# Shaping a minibinder against a viral glutaredoxin domain

The starting design is a helical minibinder of 70 residues that rests mainly on its fourth helix, with some help from its second. Its target is a glutaredoxin domain-containing protein from a viral metagenome. All structures and outcomes here are computed predictions, and none has been tested in the laboratory.

Target sequence: MNASASQFKKPASRDYTIYSISNCKYCVMAKEHLGSVSASSISVINCDKFVGSCRERDNFYNFMRQYTIVPYIHFPMIFKDGKFIGGLKELLERQAKSPTQAKSPKATPKSKKRI

Starting design: MEEMIRLQERLVEEHDPRTVFDLWRITRRSLRRRYGAGSRRFRAAERELDRNPGVLQNVYLDWLERRARQ

Predicted complex (target, then binder):
Amino acid sequence: MNASASQFKKPASRDYTIYSISNCKYCVMAKEHLGSVSASSISVINCDKFVGSCRERDNFYNFMRQYTIVPYIHFPMIFKDGKFIGGLKELLERQAKSPTQAKSPKATPKSKKRI
Amino acid sequence: MEEMIRLQERLVEEHDPRTVFDLWRITRRSLRRRYGAGSRRFRAAERELDRNPGVLQNVYLDWLERRARQ
């Protein structure tokens, strides 16, 4: 078998991809948020073996820079359609504003002139 | 693990590390001084530190939020 030294997984070209580690409360919150909106399938890539007990985590971060464009060393790393959107804060900001705050102009009812 | 978290919470205040990696280095150095390089206790503590990067990140990011509020 080819033991390629670090065939890291690139982000999926469609839908959300979350790079996650264990015991990361921000990662849990991101997964729960995306699961609740149920808009698309979600790819979760567990990165514990790349950054945990191994001091070779620099290779993982260098690989990811191809896709994040800027250095990014926090988890989660969240992508949509292959494009980096950031971590939990950026994910929450991209979701629509609260629908209950929307001040919609009412649809004009079919009206007759009344007195 | 609770002792590790308490140590890291003290170290973020004492050193105000610039990155989560600086906190990792400072923590490792503190453990090495406490237990001695090459000791069984240091190797166990280093393993606990390296196996829990999420815990380290939680401590660091929580510190940044507290600083932002001050």

Just before helix 4, binder N52 hydrogen-bonds to target N23. Along the helix, binder P53 and V55 lie against the target's loop residues I21 and N23, respectively. Binder Q57 rests on target H74 and hydrogen-bonds to the backbone of target F75, while binder N58 bonds to the backbone of target N23 and leans on target K25.

Further along, binder L61 touches target Y26 and H74, and binder D62 makes a salt bridge with target K25 and a hydrogen bond to target Y26. From helix 2, binder F21 reaches target R57, Y61 and I73. Each mutant is made from the working design, the best so far, and compared with it.

## Helix 4 and the target's N23 to Y26 stretch

What does E65F, late in helix 4, do? It leaves the prediction essentially unchanged. The glutamate only grazes target Y26, whereas phenylalanine settles against it. Aromatic rings often pair well, but this contact brings no evident benefit, and E65 stays.

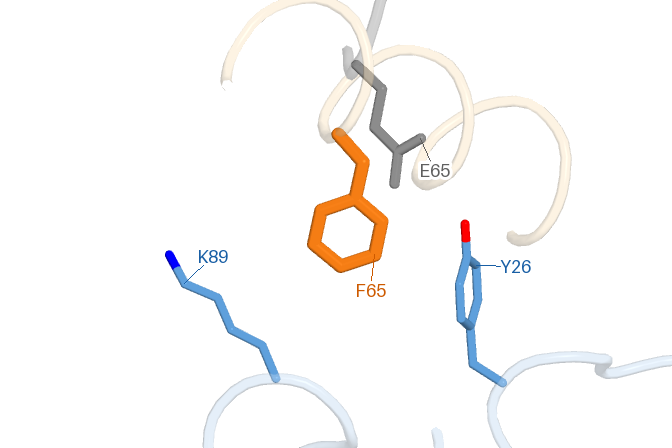
Binder mutation E65F near target Y26 and K89, with the old side chain in gray, the new one in orange and target residues in blue. Only one of the repeated predictions is pictured each time, with dashes for its possible hydrogen bonds; some don't hold up in repeat predictions, and the text doesn't count them.

How do E46Q and N58D fare together? The modelled interaction gets weaker. Binder position 46, in helix 3, has no lasting target contact either way. At position 58, aspartate lies against target C24 and K25, and the hydrogen bond moves from the backbone of target N23 to that of K25. Asparagine's side chain can donate and accept hydrogen bonds, while aspartate's only accepts. That may explain the loss, though the pair does not isolate it, and both mutations are dropped.

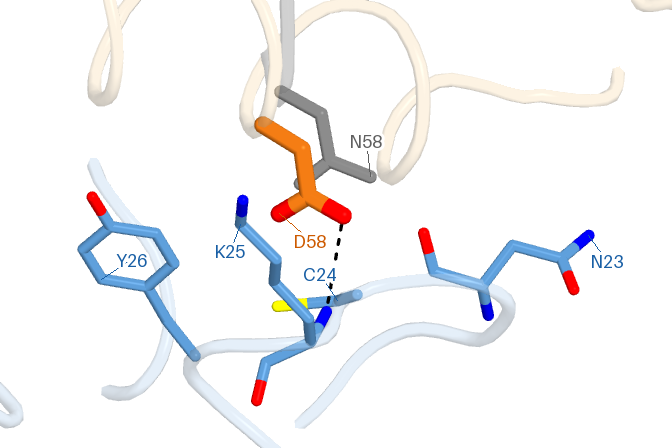
Binder mutation N58D beside target N23, C24, K25 and Y26.

What happens with V55Y? The modelled interface improves. Valine simply rests against target N23, whereas tyrosine also hydrogen-bonds to it, and binder W24 in helix 2 now meets target C54. A broad ring with hydrogen-bonding capacity plausibly suits this polar loop residue. V55Y enters the working design.

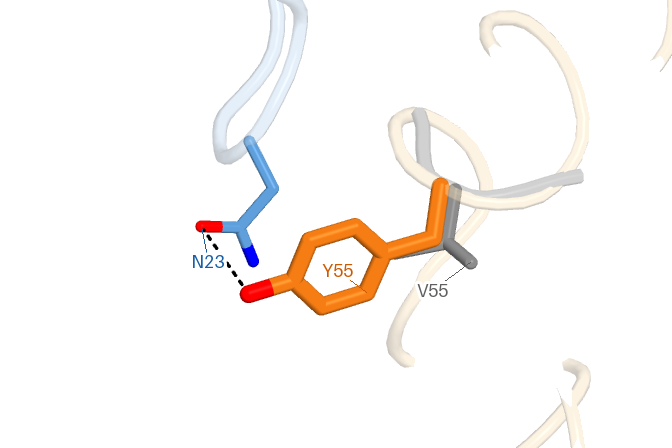
Binder mutation V55Y next to target N23.

## Around target I73, H74 and R57

How does F21L, in helix 2, compare? It comes out behind in the prediction. Leucine still touches target R57 and I73 but lacks phenylalanine's contact with target Y61. That difference alone does not establish the cause, and the mutant is set aside.

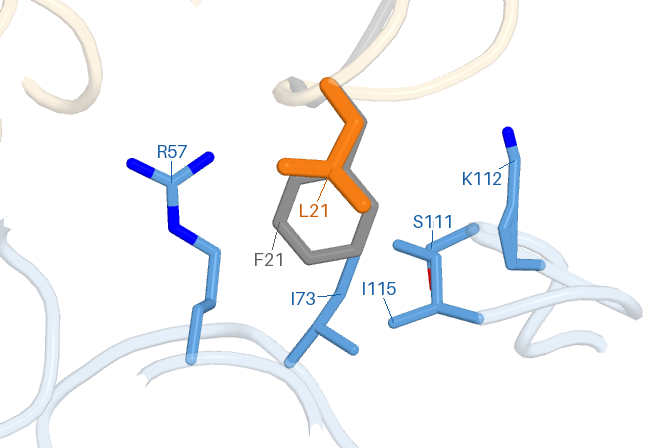
Binder mutation F21L near target R57 and I73, with the old binder laid onto the new pose.

And V20M, one position earlier? The result is a predicted loss. Methionine, like valine, only brushes target I73 and H74. Meanwhile, binder W24 leaves target C54 and binder P53 leaves target I21. The longer side chain may shift the binder without gaining any grip of its own, and V20 stays.

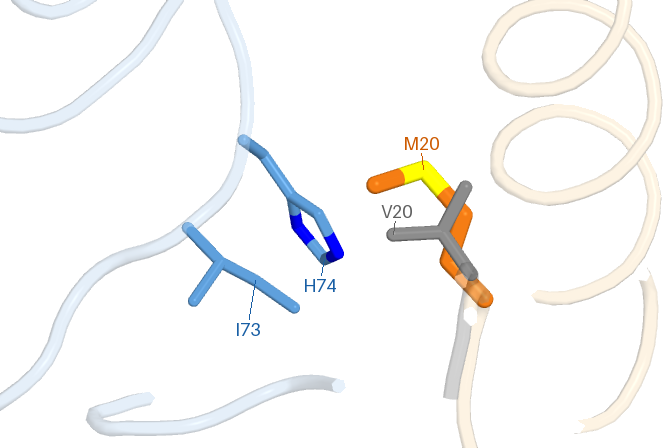
Binder mutation V20M beside target I73 and H74.

What follows from Q57Y in helix 4? The modelled interface deteriorates sharply. Tyrosine keeps glutamine's contacts with target H74 and F75, reaches target I21, and trades the bond to the F75 backbone for bonds to target Y61 and the I73 backbone. Binder N58 also gains target C24. However, binder Y55 loses its hydrogen bond to target N23, and binder W24 separates from target C54. The bulky ring probably fits only by displacing the binder, so the mutation is discarded.

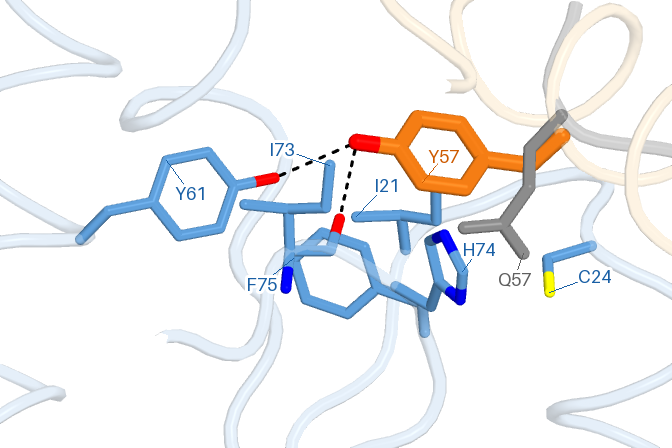
Binder mutation Q57Y among target I21, Y61, I73, H74 and F75.

What do M1P and P53W bring as a pair? They give a predicted gain. Binder position 1 has no steady hold on the target before or after. At position 53, tryptophan keeps proline's contacts with target I21 and V51 and extends to target R57. That arginine parts from binder F21 and forms a salt bridge with binder D50 in helix 3. A large ring covering hydrophobic side chains is the likelier cause, although neither mutation is tested alone. Both are carried forward.

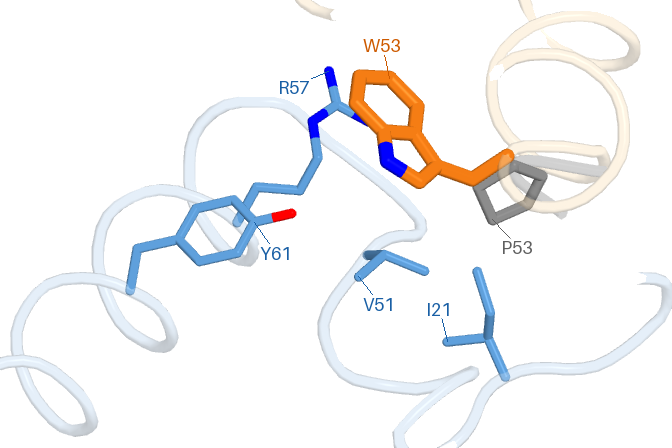
Binder mutation P53W with target I21, V51, R57 and Y61.

Where do V20Y and Q57W lead? The mutant falls far behind in the prediction. Beforehand, binder V20 rests on target I73, and binder Q57 engages target H74 and F75. Afterwards the binder cannot be placed reliably, so there are no new contacts to interpret. Crowding at position 57 would agree with Q57Y, but V20Y may contribute, and neither is kept.

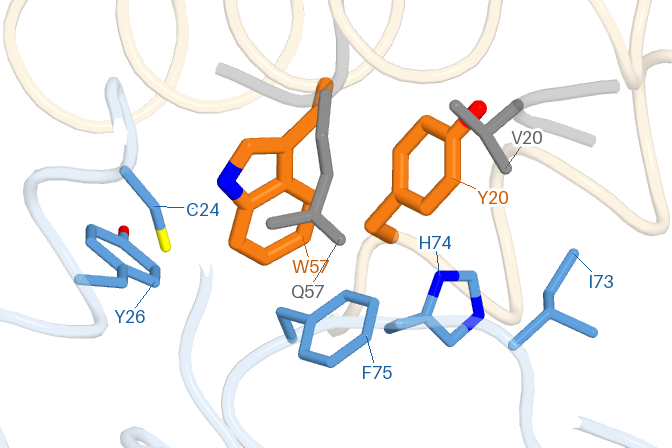
Binder mutations Q57W and V20Y with target C24, Y26, I73, H74 and F75.

## The face of helix 4 toward target N23, Y26 and H74

What is the effect of Y55F with L61F? The modelled interaction weakens. Without the hydroxyl, binder F55 still lies on target N23 but no longer hydrogen-bonds to it. Binder F61 touches target Y26 and H74 as leucine does, and a backbone hydrogen bond between binder D62 and target Y26 disappears. The missing hydroxyl is a reasonable suspect, though the larger ring at position 61 could also matter. The working design is unchanged.

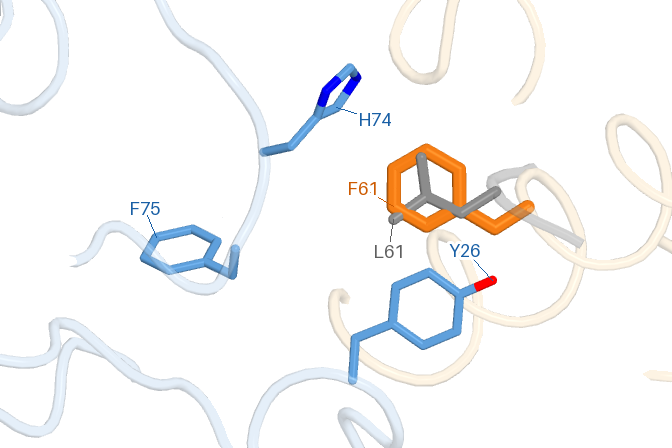
Binder mutation L61F near target Y26, H74 and F75.

How does Y60W turn out? The modelled interface deteriorates. Tryptophan presses on target H74, which tyrosine hardly reaches. Binder D50 also meets target G52, and binder E65 bonds to target Y26. In exchange, binder L61 loses target H74, and binder D62 loses its hydrogen bonding to target Y26. The new ring seems to displace more useful contacts, so Y60 remains.

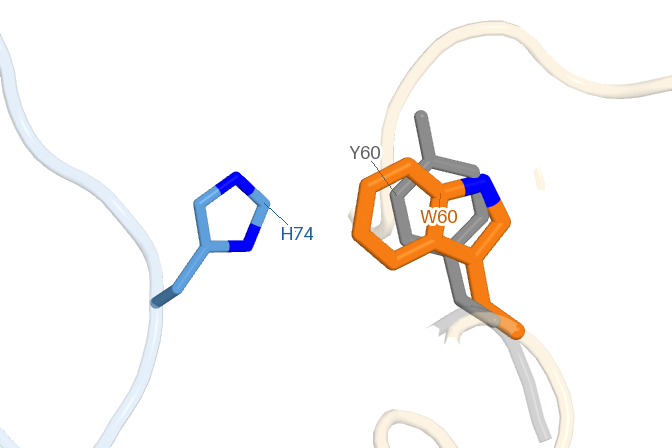
Binder mutation Y60W beside target H74.

What about Y55Q? It brings a predicted loss. Glutamine can form hydrogen bonds, yet it only skims target N23, where tyrosine both packs and bonds. The backbone bond between binder D62 and target Y26 also goes. Polarity alone appears insufficient here, and the tyrosine is retained.

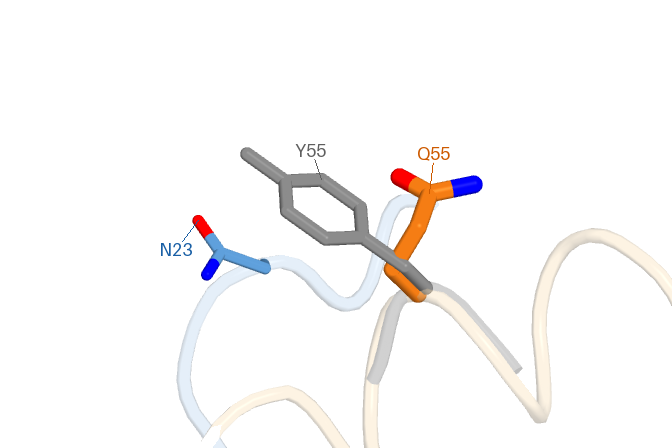
Binder mutation Y55Q next to target N23.

What does the charge reversal E65K do? The mutant comes out about level in the prediction and is not adopted. Lysine lies more closely against target Y26 than glutamate does, while the backbone bond between binder D62 and target Y26 is lost. Position 65 looks tolerant, and losing that backbone bond is probably not enough to explain other mutants' losses.

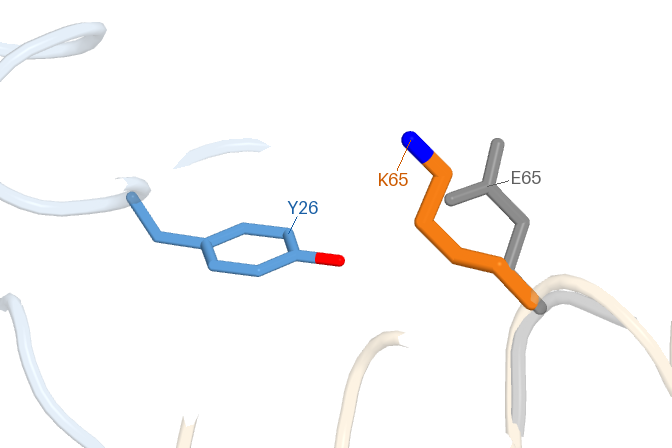
Binder mutation E65K beside target Y26.

How do Y55T and N58D combine? The modelled interaction gets much weaker. Binder T55 links to target N23 only from backbone to backbone, without tyrosine's packing. Binder D58 touches target C24 and K25 and keeps the bond to the K25 backbone, but loses the one to the N23 backbone. The backbone bond between binder D62 and target Y26 is again absent. Both mutations alter the hold on target N23, which may explain the size of the loss, and both are rejected.

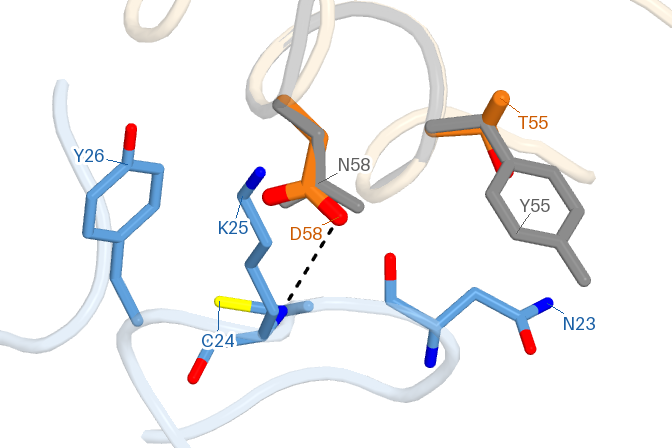
Binder mutations N58D and Y55T along target N23, C24, K25 and Y26.

## Helix 2 and the target's loops

What comes of F21Y with Y55E? The pair comes out behind in the prediction. Binder Y21 gives up phenylalanine's contacts with target Y61 and I73, and binder E55 touches target N23 without a hydrogen bond. Binder W53 also slips off target I21. Either mutation could be responsible, and neither is carried forward.

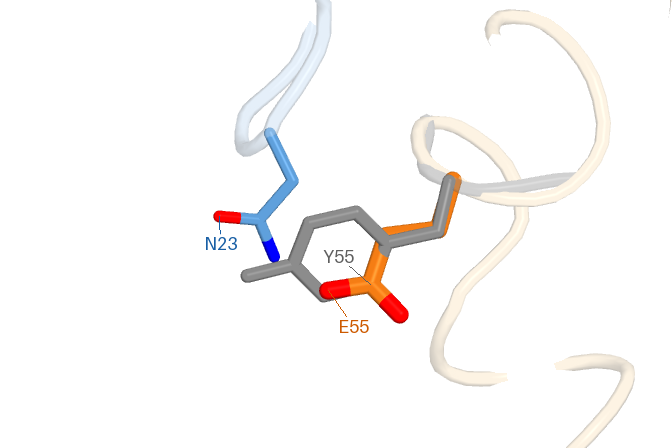
Binder mutation Y55E next to target N23.

How does F21N fare? The modelled interaction gets stronger. Phenylalanine rests on target Y61 and I73, whereas the small, polar asparagine merely grazes I73. Elsewhere, binder D50 gains contact with target G52. Helix 3 may seat better, but the contacts do not really explain why asparagine helps where leucine, in an earlier working design, hurts. F21N joins the working design.

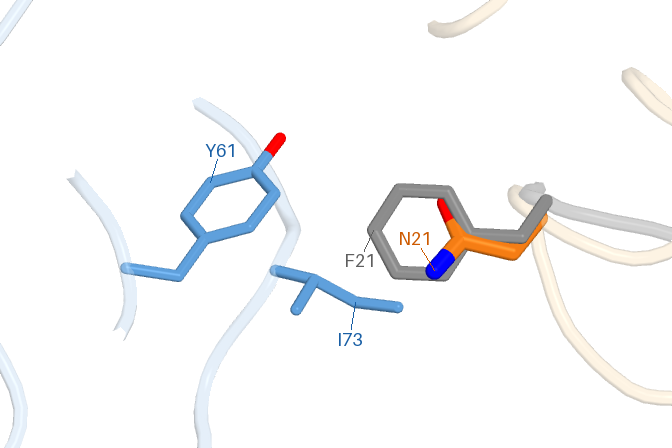
Binder mutation F21N near target Y61 and I73.

What does Q57L change? The prediction stays about the same, and Q57 is kept. Glutamine hydrogen-bonds to the backbone of target I73 and F75 and leans on target H74. Leucine cannot make those bonds, but nestles against target H74 and F75. Their similar size suggests that fit matters more than polarity here.

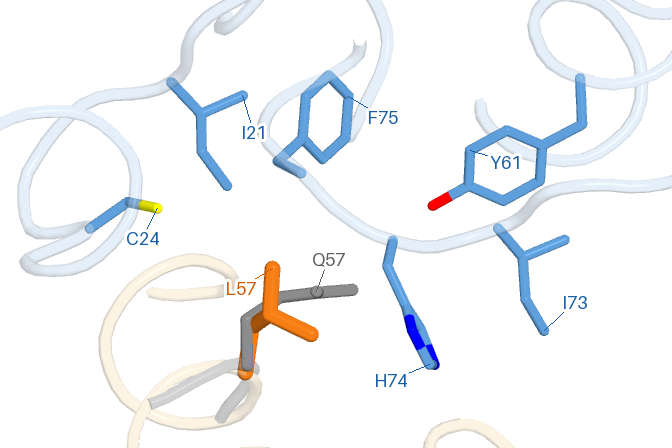
Binder mutation Q57L among target I21, C24, Y61, I73, H74 and F75.

And Q57R at the same position? The predicted loss is large. Glutamine's backbone bonds to target I73 and F75 give way to a complex too uncertain to read. Arginine is plausibly too long for this site, and its charge may be costly to bury. The mutant is discarded.

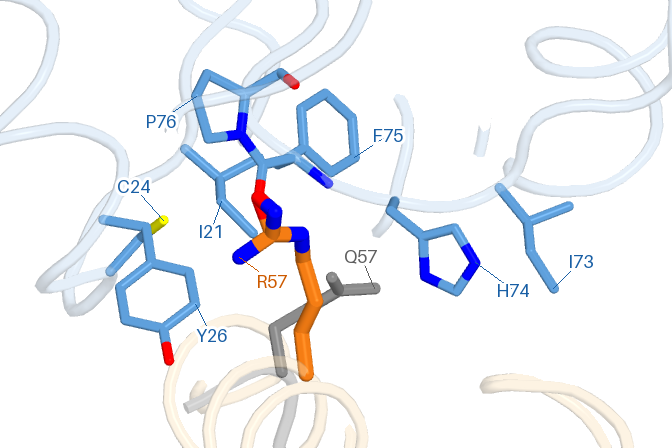
Binder mutation Q57R with target I21, C24, Y26 and I73 through P76.

What happens when N58Q accompanies L61F? The modelled interface deteriorates greatly. Binder N58 bonds to the backbone of target N23 and K25, but the longer glutamine scarcely touches target K25 and Y26. Binder F61 keeps leucine's partners, target Y26 and H74, yet binder D62 loses its salt bridge to target K25 and its hydrogen bonding to target Y26. New contacts from binder W24 to target R57 and binder N52 to target N23 do not compensate. Asparagine's reach probably matches this backbone, though L61F may share the blame. Neither mutation is kept.

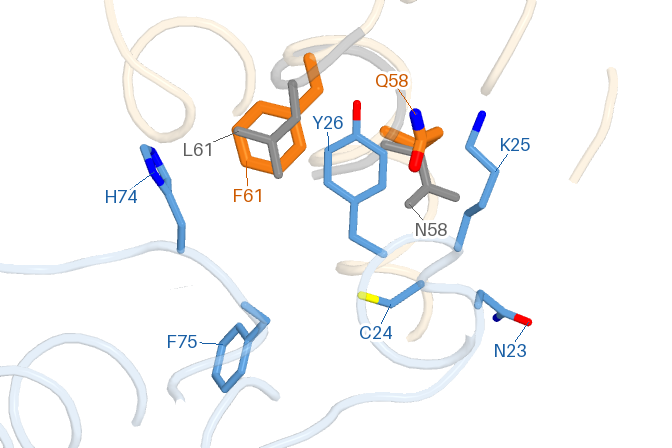
Binder mutations N58Q and L61F with target N23, C24, K25, Y26, H74 and F75.

## The whole interface

The best design overall carries M1P, F21N, P53W and V55Y. It comes out far ahead of the start in the prediction, and its interface is modelled with confidence.

Final design: PEEMIRLQERLVEEHDPRTVNDLWRITRRSLRRRYGAGSRRFRAAERELDRNWGYLQNVYLDWLERRARQ

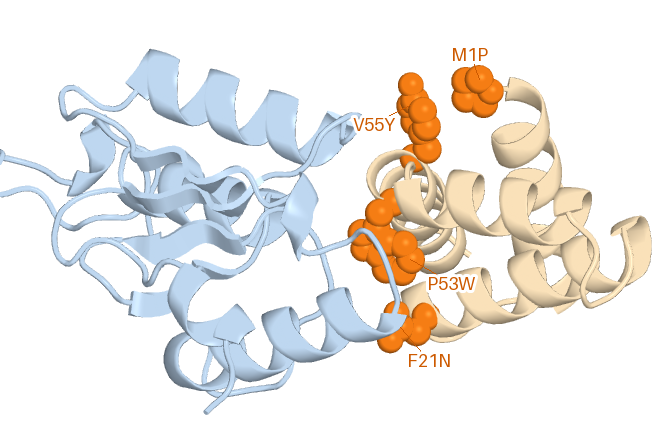
The whole final complex, with the target in pale blue, the binder in pale orange and the side chains that differ from the start as orange spheres.

The predictions favor a binder anchored by helix 4. At binder position 53 they favor tryptophan, introduced alongside M1P, which covers target I21, V51, R57 and F75 and hydrogen-bonds to target Y61. Position 55 does best with tyrosine, which both packs against and bonds to target N23. Position 57 suits a medium-sized glutamine or leucine beside target H74. Asparagine at 58 and leucine at 61 look worth preserving, although their replacements appear only in pairs, and binder D62 supplies an acidic partner for target K25.

Around this core, binder V20 touches target I73 and H74, binder W24 meets target C54, and binder D50 pairs with target R57. Asparagine is favored at binder position 21 despite little direct contact, and position 65 tolerates either charge or a ring. The predictions argue against bulky rings or arginine at binder position 57, methionine at 20, leucine at 21, tryptophan at 60 and, more generally, added contacts that loosen the hold on target N23 through Y26.